# Mutating a minibinder against a GIY-YIG nuclease family protein

The target is a GIY-YIG nuclease family protein from a Chromatiales bacterium, possibly just one domain of it. Its binding site consists mostly of strands and loops, which a 70-residue minibinder meets with two helices.

Target sequence: MPVSQPLSSDPGTYALIMSCRKSSRLAVGKLGNMMLQPGFYIYVGSALGPGGIKARVSRHRRRNKKLHWHIDYLRRQTALIETWTMTGTINHEHAWAAALTKKYVTACNRFGASDCRCSSHLFYTAIRPSPDIIDALCCDIDSRLEVKIF

Starting binder: SPEERREALERLAILILQDLGGRAQRALKRYDRAIKRGASEEVIARRRAEFERAKARDERMFEIFQEIFR

Predicted complex (target, then binder):
């Protein structure tokens, strides 16, 4: 009997919490070079297609894969330490990103934001982040919504 | 109180590392620009050194705060 709950195959919104121990120069496709600063990164995405959150987050857990998205470049240089998820067919990716700008610094302009007007879907902090601002947002939207942590 | 002191130190760490990280990012941009423009070997080396110093300062400060927060 598993001790922990598996990732949901339902559609939803997620955040990847990554740690970086050493600075590195990172080429992010057409966005150019960024300096990957030691600390913590939060990447927000959505998984509204086949396989839902489980399929998308499982792909992000793999480091050795074809580089398709901005996040794929980052994942090769970071350790994925935590994932925040919320199931639902409504895409909350942009709402989560907007909420995170209130507490955390955007790490790379337009990272993961090619399909929206957000400044970035990638955030940085020197201290391990907490889902408290996302919990508060979800409660304001609908008190039955729940952020699950993996 | 001990909790208030830790919270103040965390806020300070965030501000300091945001500043040092920003400085390193700007130095990297200047270095990349020098390469892209085909600047002299001397200019490119100077920009590289500036970037490496800014990066090292940021890394050292992060290590210091990690030890403080252990």
């Amino acid at each position: 009997m598993p001790v922990s709950q598996p990732l949901s195959s339902d559609p939803g919104t997620y955040a990847l919490i990554m740690s970086c121990r050493k600075s590195s120069r990172l080429a992010v496709g057409k966005l150019g070079n960024m300096m990957l600063q030691p600390g913590f990164y939060i990447y927000v995405g959505s998984a509204l297609g086949p396989g839902g959150i489980k399929a998308r987050v499982s792909r992000h857990r793999r480091r050795n894969k074809k580089l398709h998205w901005h996040i794929d470049y980052l994942r090769r240089q970071t350790a994925l330490i935590e994932t925040w998820t919320m199931t639902g067919t409504i895409n909350h990716e942009h709402a989560w990103a907007a909420a995170l700008t209130k507490k955390y610094v955007t790490a790379c302009n337009r990272f993961g934001a090619s399909d929206c007007r957000c400044s970035s879907h990638l955030f940085y902090t020197a201290i391990r982040p907490s889902p408290d601002i996302i919990d508060a947002l979800c409660c304001d939207i609908d008190s039955r919504l729940e952020v699950k942590i993996f | 109180s001990p909790e208030e002191r830790r919270e103040a130190l965390e806020r300070l760490a965030i501000l300091i590392l945001q500043d040092l990280g920003g400085r390193a990012q700007r130095a990297l941009k200047r270095y990349d620009r020098a390469i892209k423009r085909g600047a002299s070997e001397e200019v490119i080396a100077r920009r590289r050194a500036e970037f490496e110093r800014a990066k090292a300062r940021d890394e050292r400060m992060f290590e210091i705060f990690q030890e403080i927060f252990r």

The site takes in target residues C20 to S23, R25, M35, Q37 to F40, K103, V105 and Y124 to I127. All structures and outcomes here are computed, and none has been tested experimentally.

Every mutant is made from the current lead, initially the starting binder, and compared with it. Mutations are always in the binder and carry forward only when a mutant takes the lead.

## 1. Position 55

Q: Is predicted binding preserved, improved, or reduced following K to H at position 55?

A: Greatly reduced. K55, on the binder's second helix, rests against target S23, while the mutant cannot be placed on the target with confidence. A short, rigid histidine ring may be unable to follow the path of lysine's flexible chain.

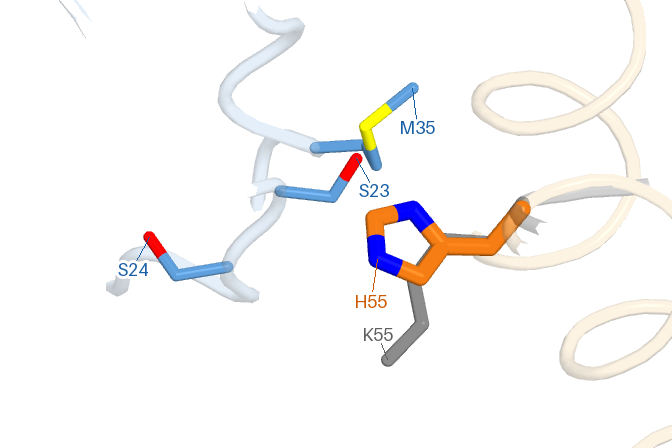
K to H at position 55, laid onto the earlier pose near target S23, S24 and M35, with the old side chain gray, the new one orange and target residues blue. Here and below, any dashes link polar atoms that lie close in one sampled model; the description keeps to bonds found in a majority of the models.

## 2. Position 25

Q: Does Q to N at position 25 tend to improve or spoil modelled binding?

A: It tends to improve it, and this mutant becomes the current lead. Both amides, on the first helix, touch target M35 and hydrogen-bond to its backbone. Elsewhere, binder I14 moves from target I127 to V105 and T125, and binder L17 gains target Y124. Making the same bond with a shorter side chain may seat the helix better.

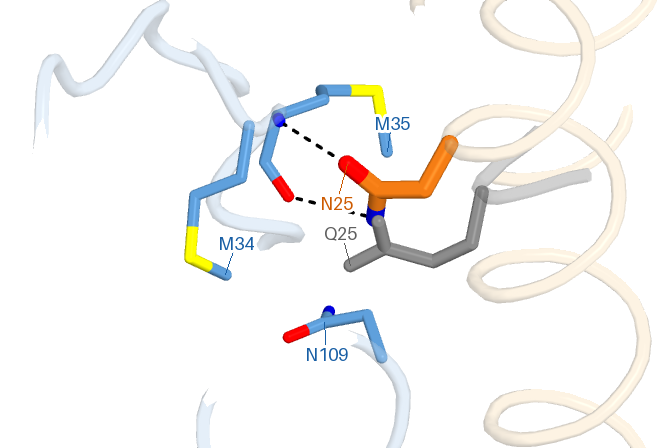
Q to N at position 25, with target M34, M35 and N109.

## 3. Position 32

Q: Does D to Q at position 32 enhance predicted binding?

A: No, it reduces it sharply, leaving no reliable pose. Binder D32, on the first helix, forms a salt bridge with target R25 and a hydrogen bond with target N33. Glutamine is longer and neutral, so the missing charge pair is a likely cause.

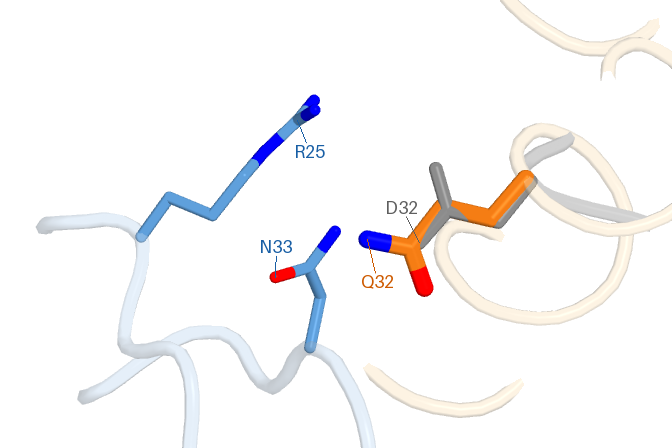
D to Q at position 32, laid onto the earlier pose beside target R25 and N33.

## 4. Positions 28 and 32

Q: How do L to Q at position 28 and D to S at position 32 affect the modelled bound state?

A: It is strongly destabilised, and its geometry becomes uncertain. In the current lead, L28 lies across target N33, M34 and M35, a helical turn from the D32 salt bridge. The mutant gives up both a hydrophobic side chain and a negative charge, and their effects cannot be separated.

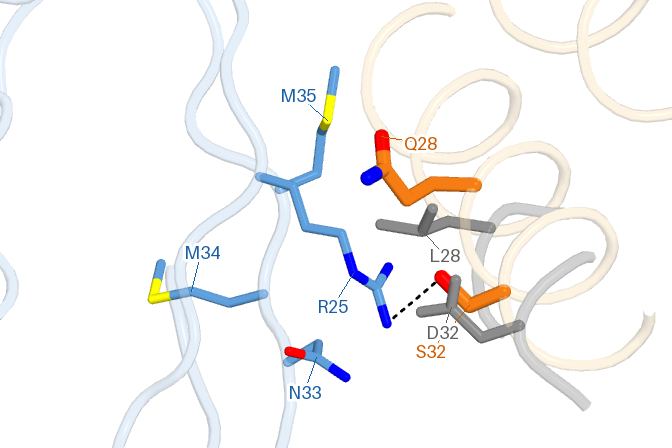
L to Q at position 28 and D to S at position 32, with target R25, N33, M34 and M35.

## 5. Position 58

Q: If D to W at position 58 were made, would predicted binding suffer?

A: Yes, badly. Binder D58, on the second helix, hydrogen-bonds to target Q37. With tryptophan, no dependable complex emerges, perhaps because its large ring system has too little room here.

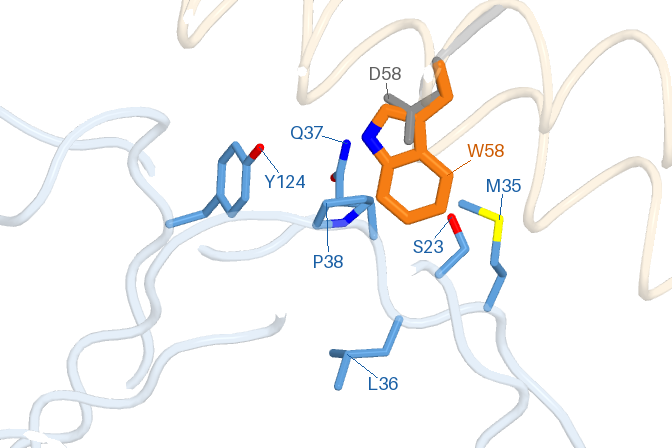
D to W at position 58, laid onto the earlier pose near target S23, Q37 and P38.

## 6. Positions 14 and 25

Q: Do I to V at position 14 and N to R at position 25 help or harm predicted binding?

A: They harm it. The pose shifts, and binder V14 only grazes target A126 and I127, whereas isoleucine sits against V105 and T125. The new arginine still touches target M35 but hydrogen-bonds to Q37 instead. Binder L17 and Q18 also lose contacts, so the first helix seems to be displaced, by either mutation or both.

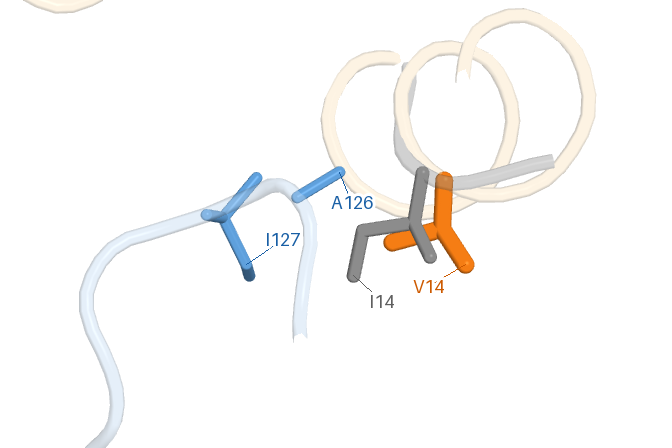
I to V at position 14, with the old binder laid onto the new pose near target A126 and I127.

## 7. Position 25

Q: Is computed binding preserved, improved, or reduced following N to G at position 25?

A: Reduced. Glycine has no side chain to bond with the backbone of target M35 and hardly reaches that residue. It also tends to loosen helices, which may add to the cost.

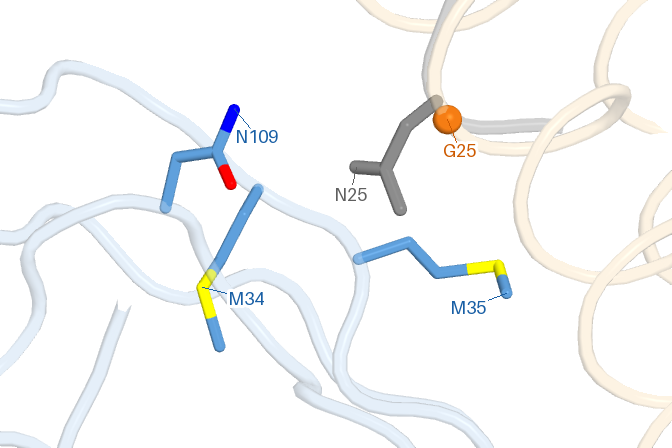
N to G at position 25, with target M34, M35 and N109.

## 8. Position 62

Q: Does F to V at position 62 tend to improve or spoil predicted binding?

A: It tends to spoil it, by a wide margin. Binder F62, on the second helix, covers target P38 and G39, while valine reaches only P38. Binder L17 also loses its backbone hydrogen bond to target Q37. A broad ring probably suits the flat surface that a glycine exposes.

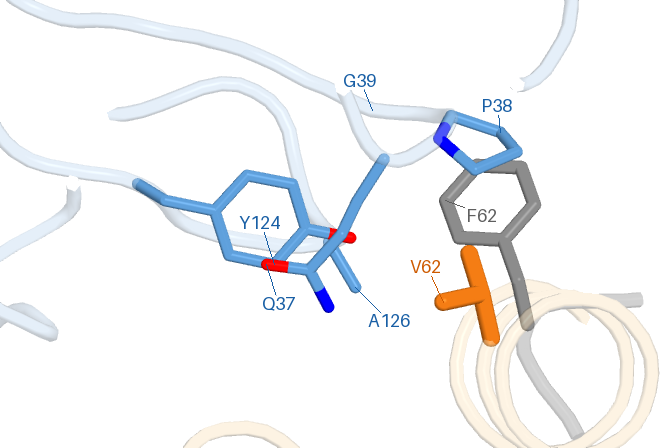
F to V at position 62, with target Q37, P38 and G39.

## 9. Position 58

Q: Does D to L at position 58 enhance modelled binding?

A: No, it greatly reduces it. Leucine touches target Q37 and P38 without aspartate's hydrogen bond. Across the interface, binder I14 loses target V105 and T125, and binder L17 loses target Y124. As with tryptophan, hydrophobic bulk here may keep the binder from settling.

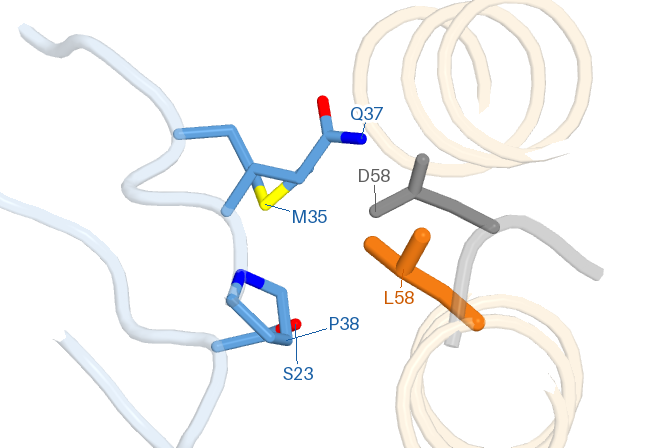
D to L at position 58, with target S23, M35, Q37 and P38.

## 10. Position 28

Q: How would you characterise the impact of L to T at position 28 on the predicted bound state?

A: It is heavily destabilised. Threonine touches target R25 in place of the N33 to M35 stretch, and binder D58 and E59 lose hydrogen bonds to target Q37 and S23, respectively. Leucine's longer, nonpolar side chain may help position both helices.

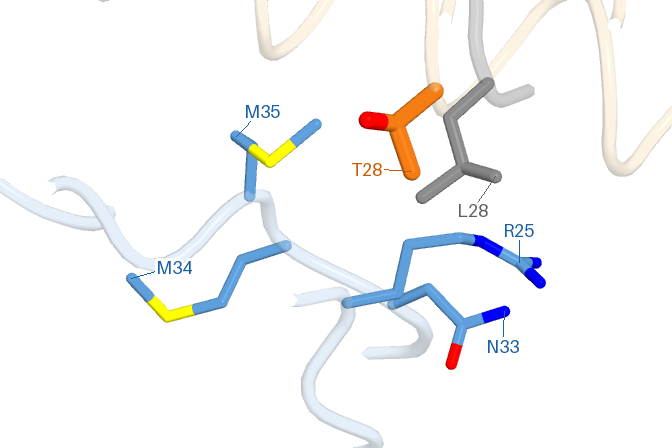
L to T at position 28, with target R25, N33, M34 and M35.

## 11. Positions 28 and 69

Q: With L to K at position 28 and F to Y at position 69, would computed binding suffer?

A: Yes, severely, and the binder's placement is unresolved. Lysine brings a positive charge near target R25, while tyrosine adds a hydroxyl to the second-helix ring that meets hydrophobic target I127. Either could be unfavorable, and neither is tested alone.

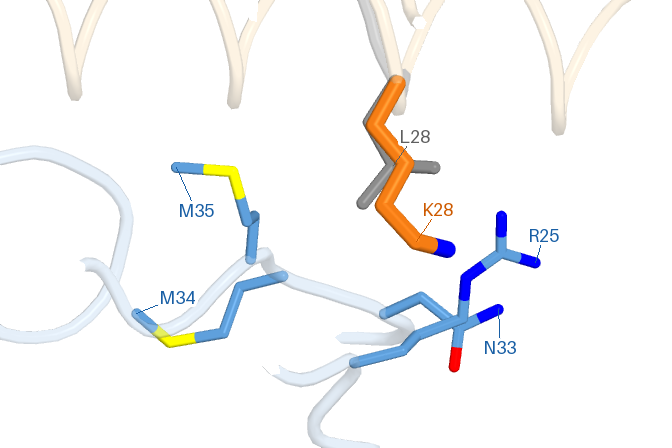
L to K at position 28, laid onto the earlier pose beside target R25, N33, M34 and M35.

## 12. Positions 18 and 25

Q: Plainly, do Q to F at position 18 and N to F at position 25 help or harm predicted binding?

A: They harm it greatly, yielding no trustworthy pose. Binder Q18, on the first helix, touches target V105 and C108 and hydrogen-bonds to the T106 backbone, much as binder N25 does with target M35. Phenylalanine can make neither bond and may crowd either spot.

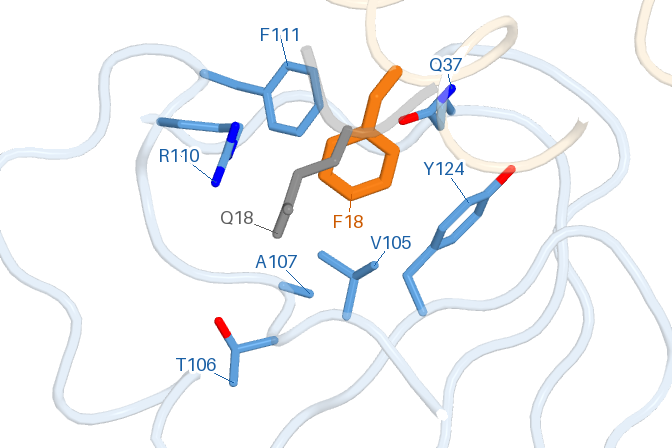
Q to F at position 18, with target V105, T106 and Y124.

## 13. Positions 17 and 29

Q: Is predicted binding preserved, improved, or reduced following L to F at position 17 and K to R at position 29?

A: Reduced. Binder F17 keeps leucine's contacts with target Q37, Y124 and A126. Binder K29 sits near the like charge of target R110, whereas R29 has no lasting partner. These local changes do not explain the result, though binder I14, L28 and E59 each lose a contact, suggesting a subtly altered fit.

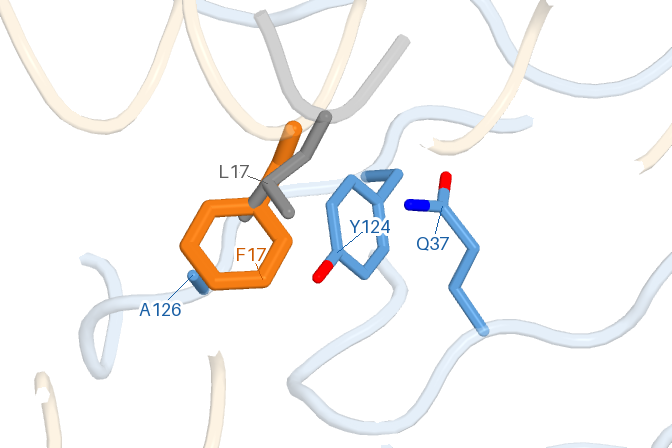
L to F at position 17, with target Q37, Y124 and A126.

## 14. Position 14

Q: Does I to M at position 14 tend to improve or spoil computed binding?

A: It tends to spoil it considerably. Methionine keeps target V105 and T125 and extends to Y124 and A126, but binder L17 loses those same residues. The longer side chain may simply displace its neighbour.

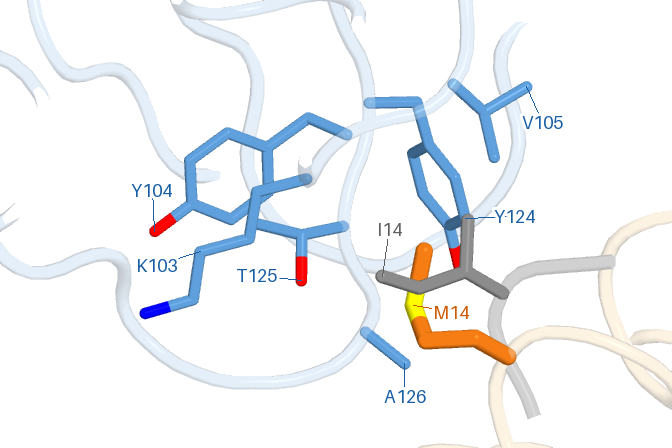
I to M at position 14, with target V105, Y124, T125 and A126.

## 15. Position 59

Q: Does E to T at position 59 enhance predicted binding?

A: No, it reduces it drastically, and the modelled complex is unreliable. Binder E59 reaches from the second helix to hydrogen-bond with target S23. Threonine is probably too short to do so and is also less favorable in a helix.

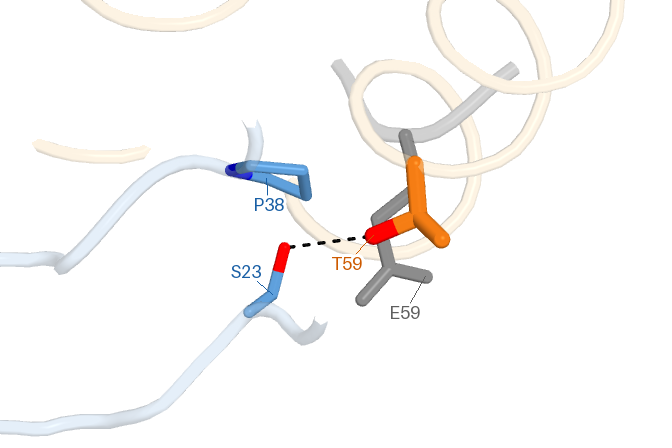
E to T at position 59, with target S23 and P38.

## 16. Position 58

Q: What is the impact of D to S at position 58 on the modelled bound state?

A: It is stabilised, and this mutant becomes the current lead. Serine gives up the hydrogen bond to target Q37 and only brushes S23 and P38. Binder I14 gains target Y124 and A126, and binder Q18 gains Y124, although binder N25 loses its bond to target M35. Given the tryptophan and leucine results, small size seems more valuable here than a direct bond.

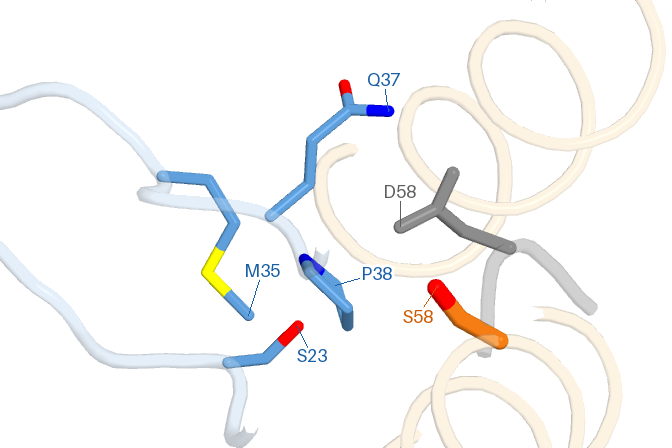
D to S at position 58, with target S23, M35, Q37 and P38.

## 17. Positions 62 and 63

Q: With F to L at position 62 and E to D at position 63, would predicted binding suffer?

A: Yes, greatly, with no convincing pose remaining. In the current lead, F62 spans target R21, P38, G39 and F40, and binder E63 forms a salt bridge with R21. Leucine offers less surface and aspartate less reach. This fits the valine result at position 62, but the two mutations' shares are unknown.

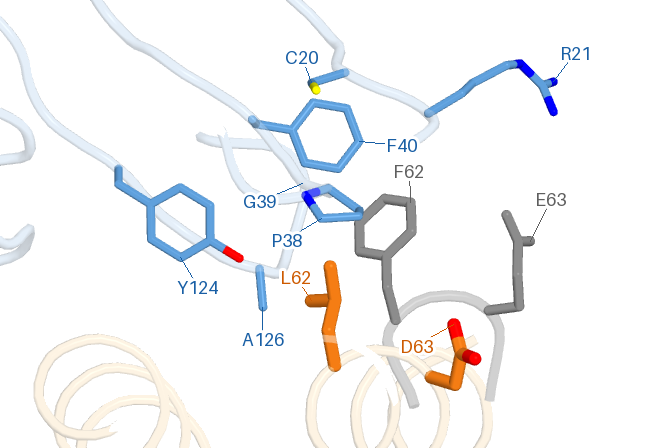
F to L at position 62 and E to D at position 63, with target R21, P38, G39 and F40.

## 18. Position 58

Q: Does S to F at position 58 help or harm modelled binding?

A: It harms it severely, and the binder has no well-defined placement. A large ring replaces a serine that just skims target S23 and P38. Like tryptophan and leucine, phenylalanine is probably too bulky for this gap.

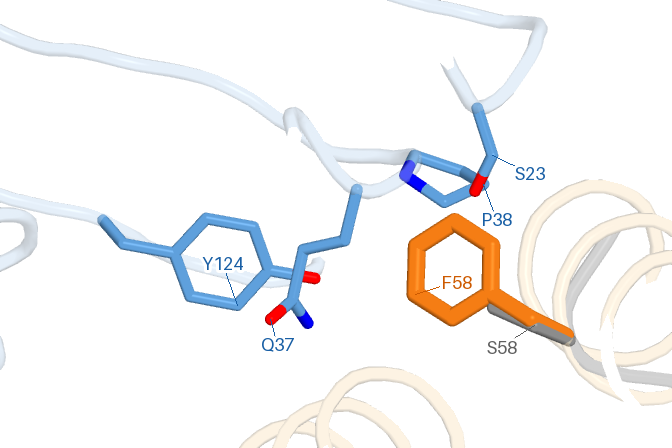
S to F at position 58, laid onto the earlier pose near target S23, Q37, P38 and Y124.

## 19. Positions 17 and 18

Q: Is predicted binding preserved, improved, or reduced following L to M at position 17 and Q to L at position 18?

A: Improved, and this mutant becomes the current lead. Binder M17 trades target A126 for P38 and Y124, and its backbone hydrogen-bonds to Q37. Binder L18 keeps target Y124 and adds V105, while binder I14 withdraws from Y124 and A126. The nonpolar pair plausibly fits this hydrophobic patch better, though neither mutation can be credited alone.

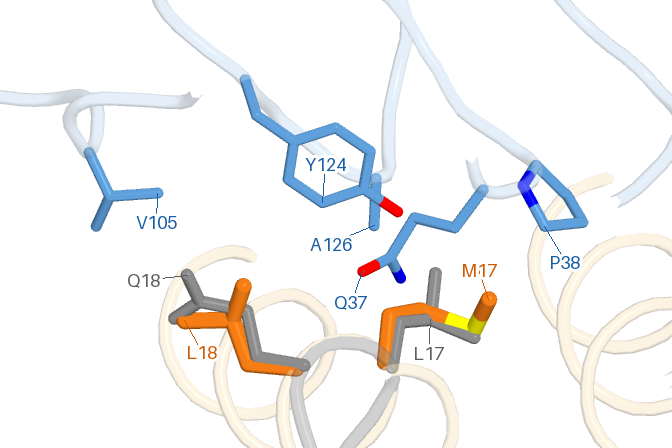
L to M at position 17 and Q to L at position 18, with target Q37, P38, V105, Y124 and A126.

## What this target wants

The best design carries L to M at position 17, Q to L at 18, Q to N at 25 and D to S at 58. Its interface is modelled with confidence, and it is predicted to bind far better than the starting binder.

Final binder: SPEERREALERLAILIMLDLGGRANRALKRYDRAIKRGASEEVIARRRAEFERAKARSERMFEIFQEIFR

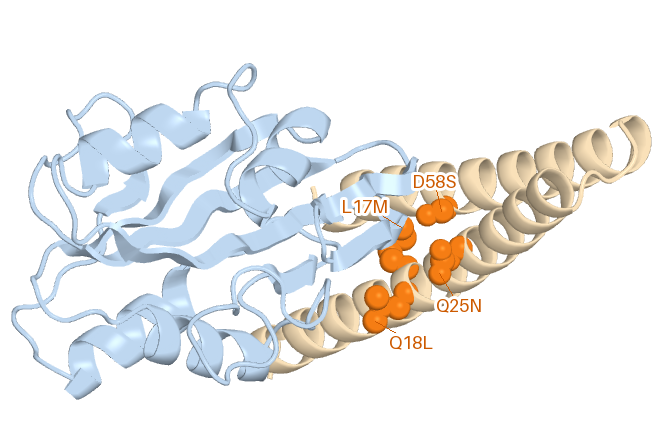
The final complex, with the target pale blue, the binder pale orange and side chains that differ from the start as orange spheres.

On the binder's first helix, the predictions favor hydrophobic I14, M17 and L18 against the target patch around P38, V105, Y124 and T125. They also favor a short amide at binder position 25 beside target M35, and leucine at 28 and aspartate at 32 beside target R25.

On the second helix, they favor long polar K55 and E59 at target S23, a small serine at binder position 58, and an aromatic ring at 62 over target P38 and G39. The binder's E63 salt bridge to target R21 and F69 contact with target I127 persist, but neither is tested alone.

The predictions argue against bulk at binder position 58, a neutral residue at 32, glycine at 25, methionine at 14, and shorter side chains at 28, 59 or 62. A side chain that gains contacts can still lower predicted binding, so each mutation is best judged by how the whole interface responds.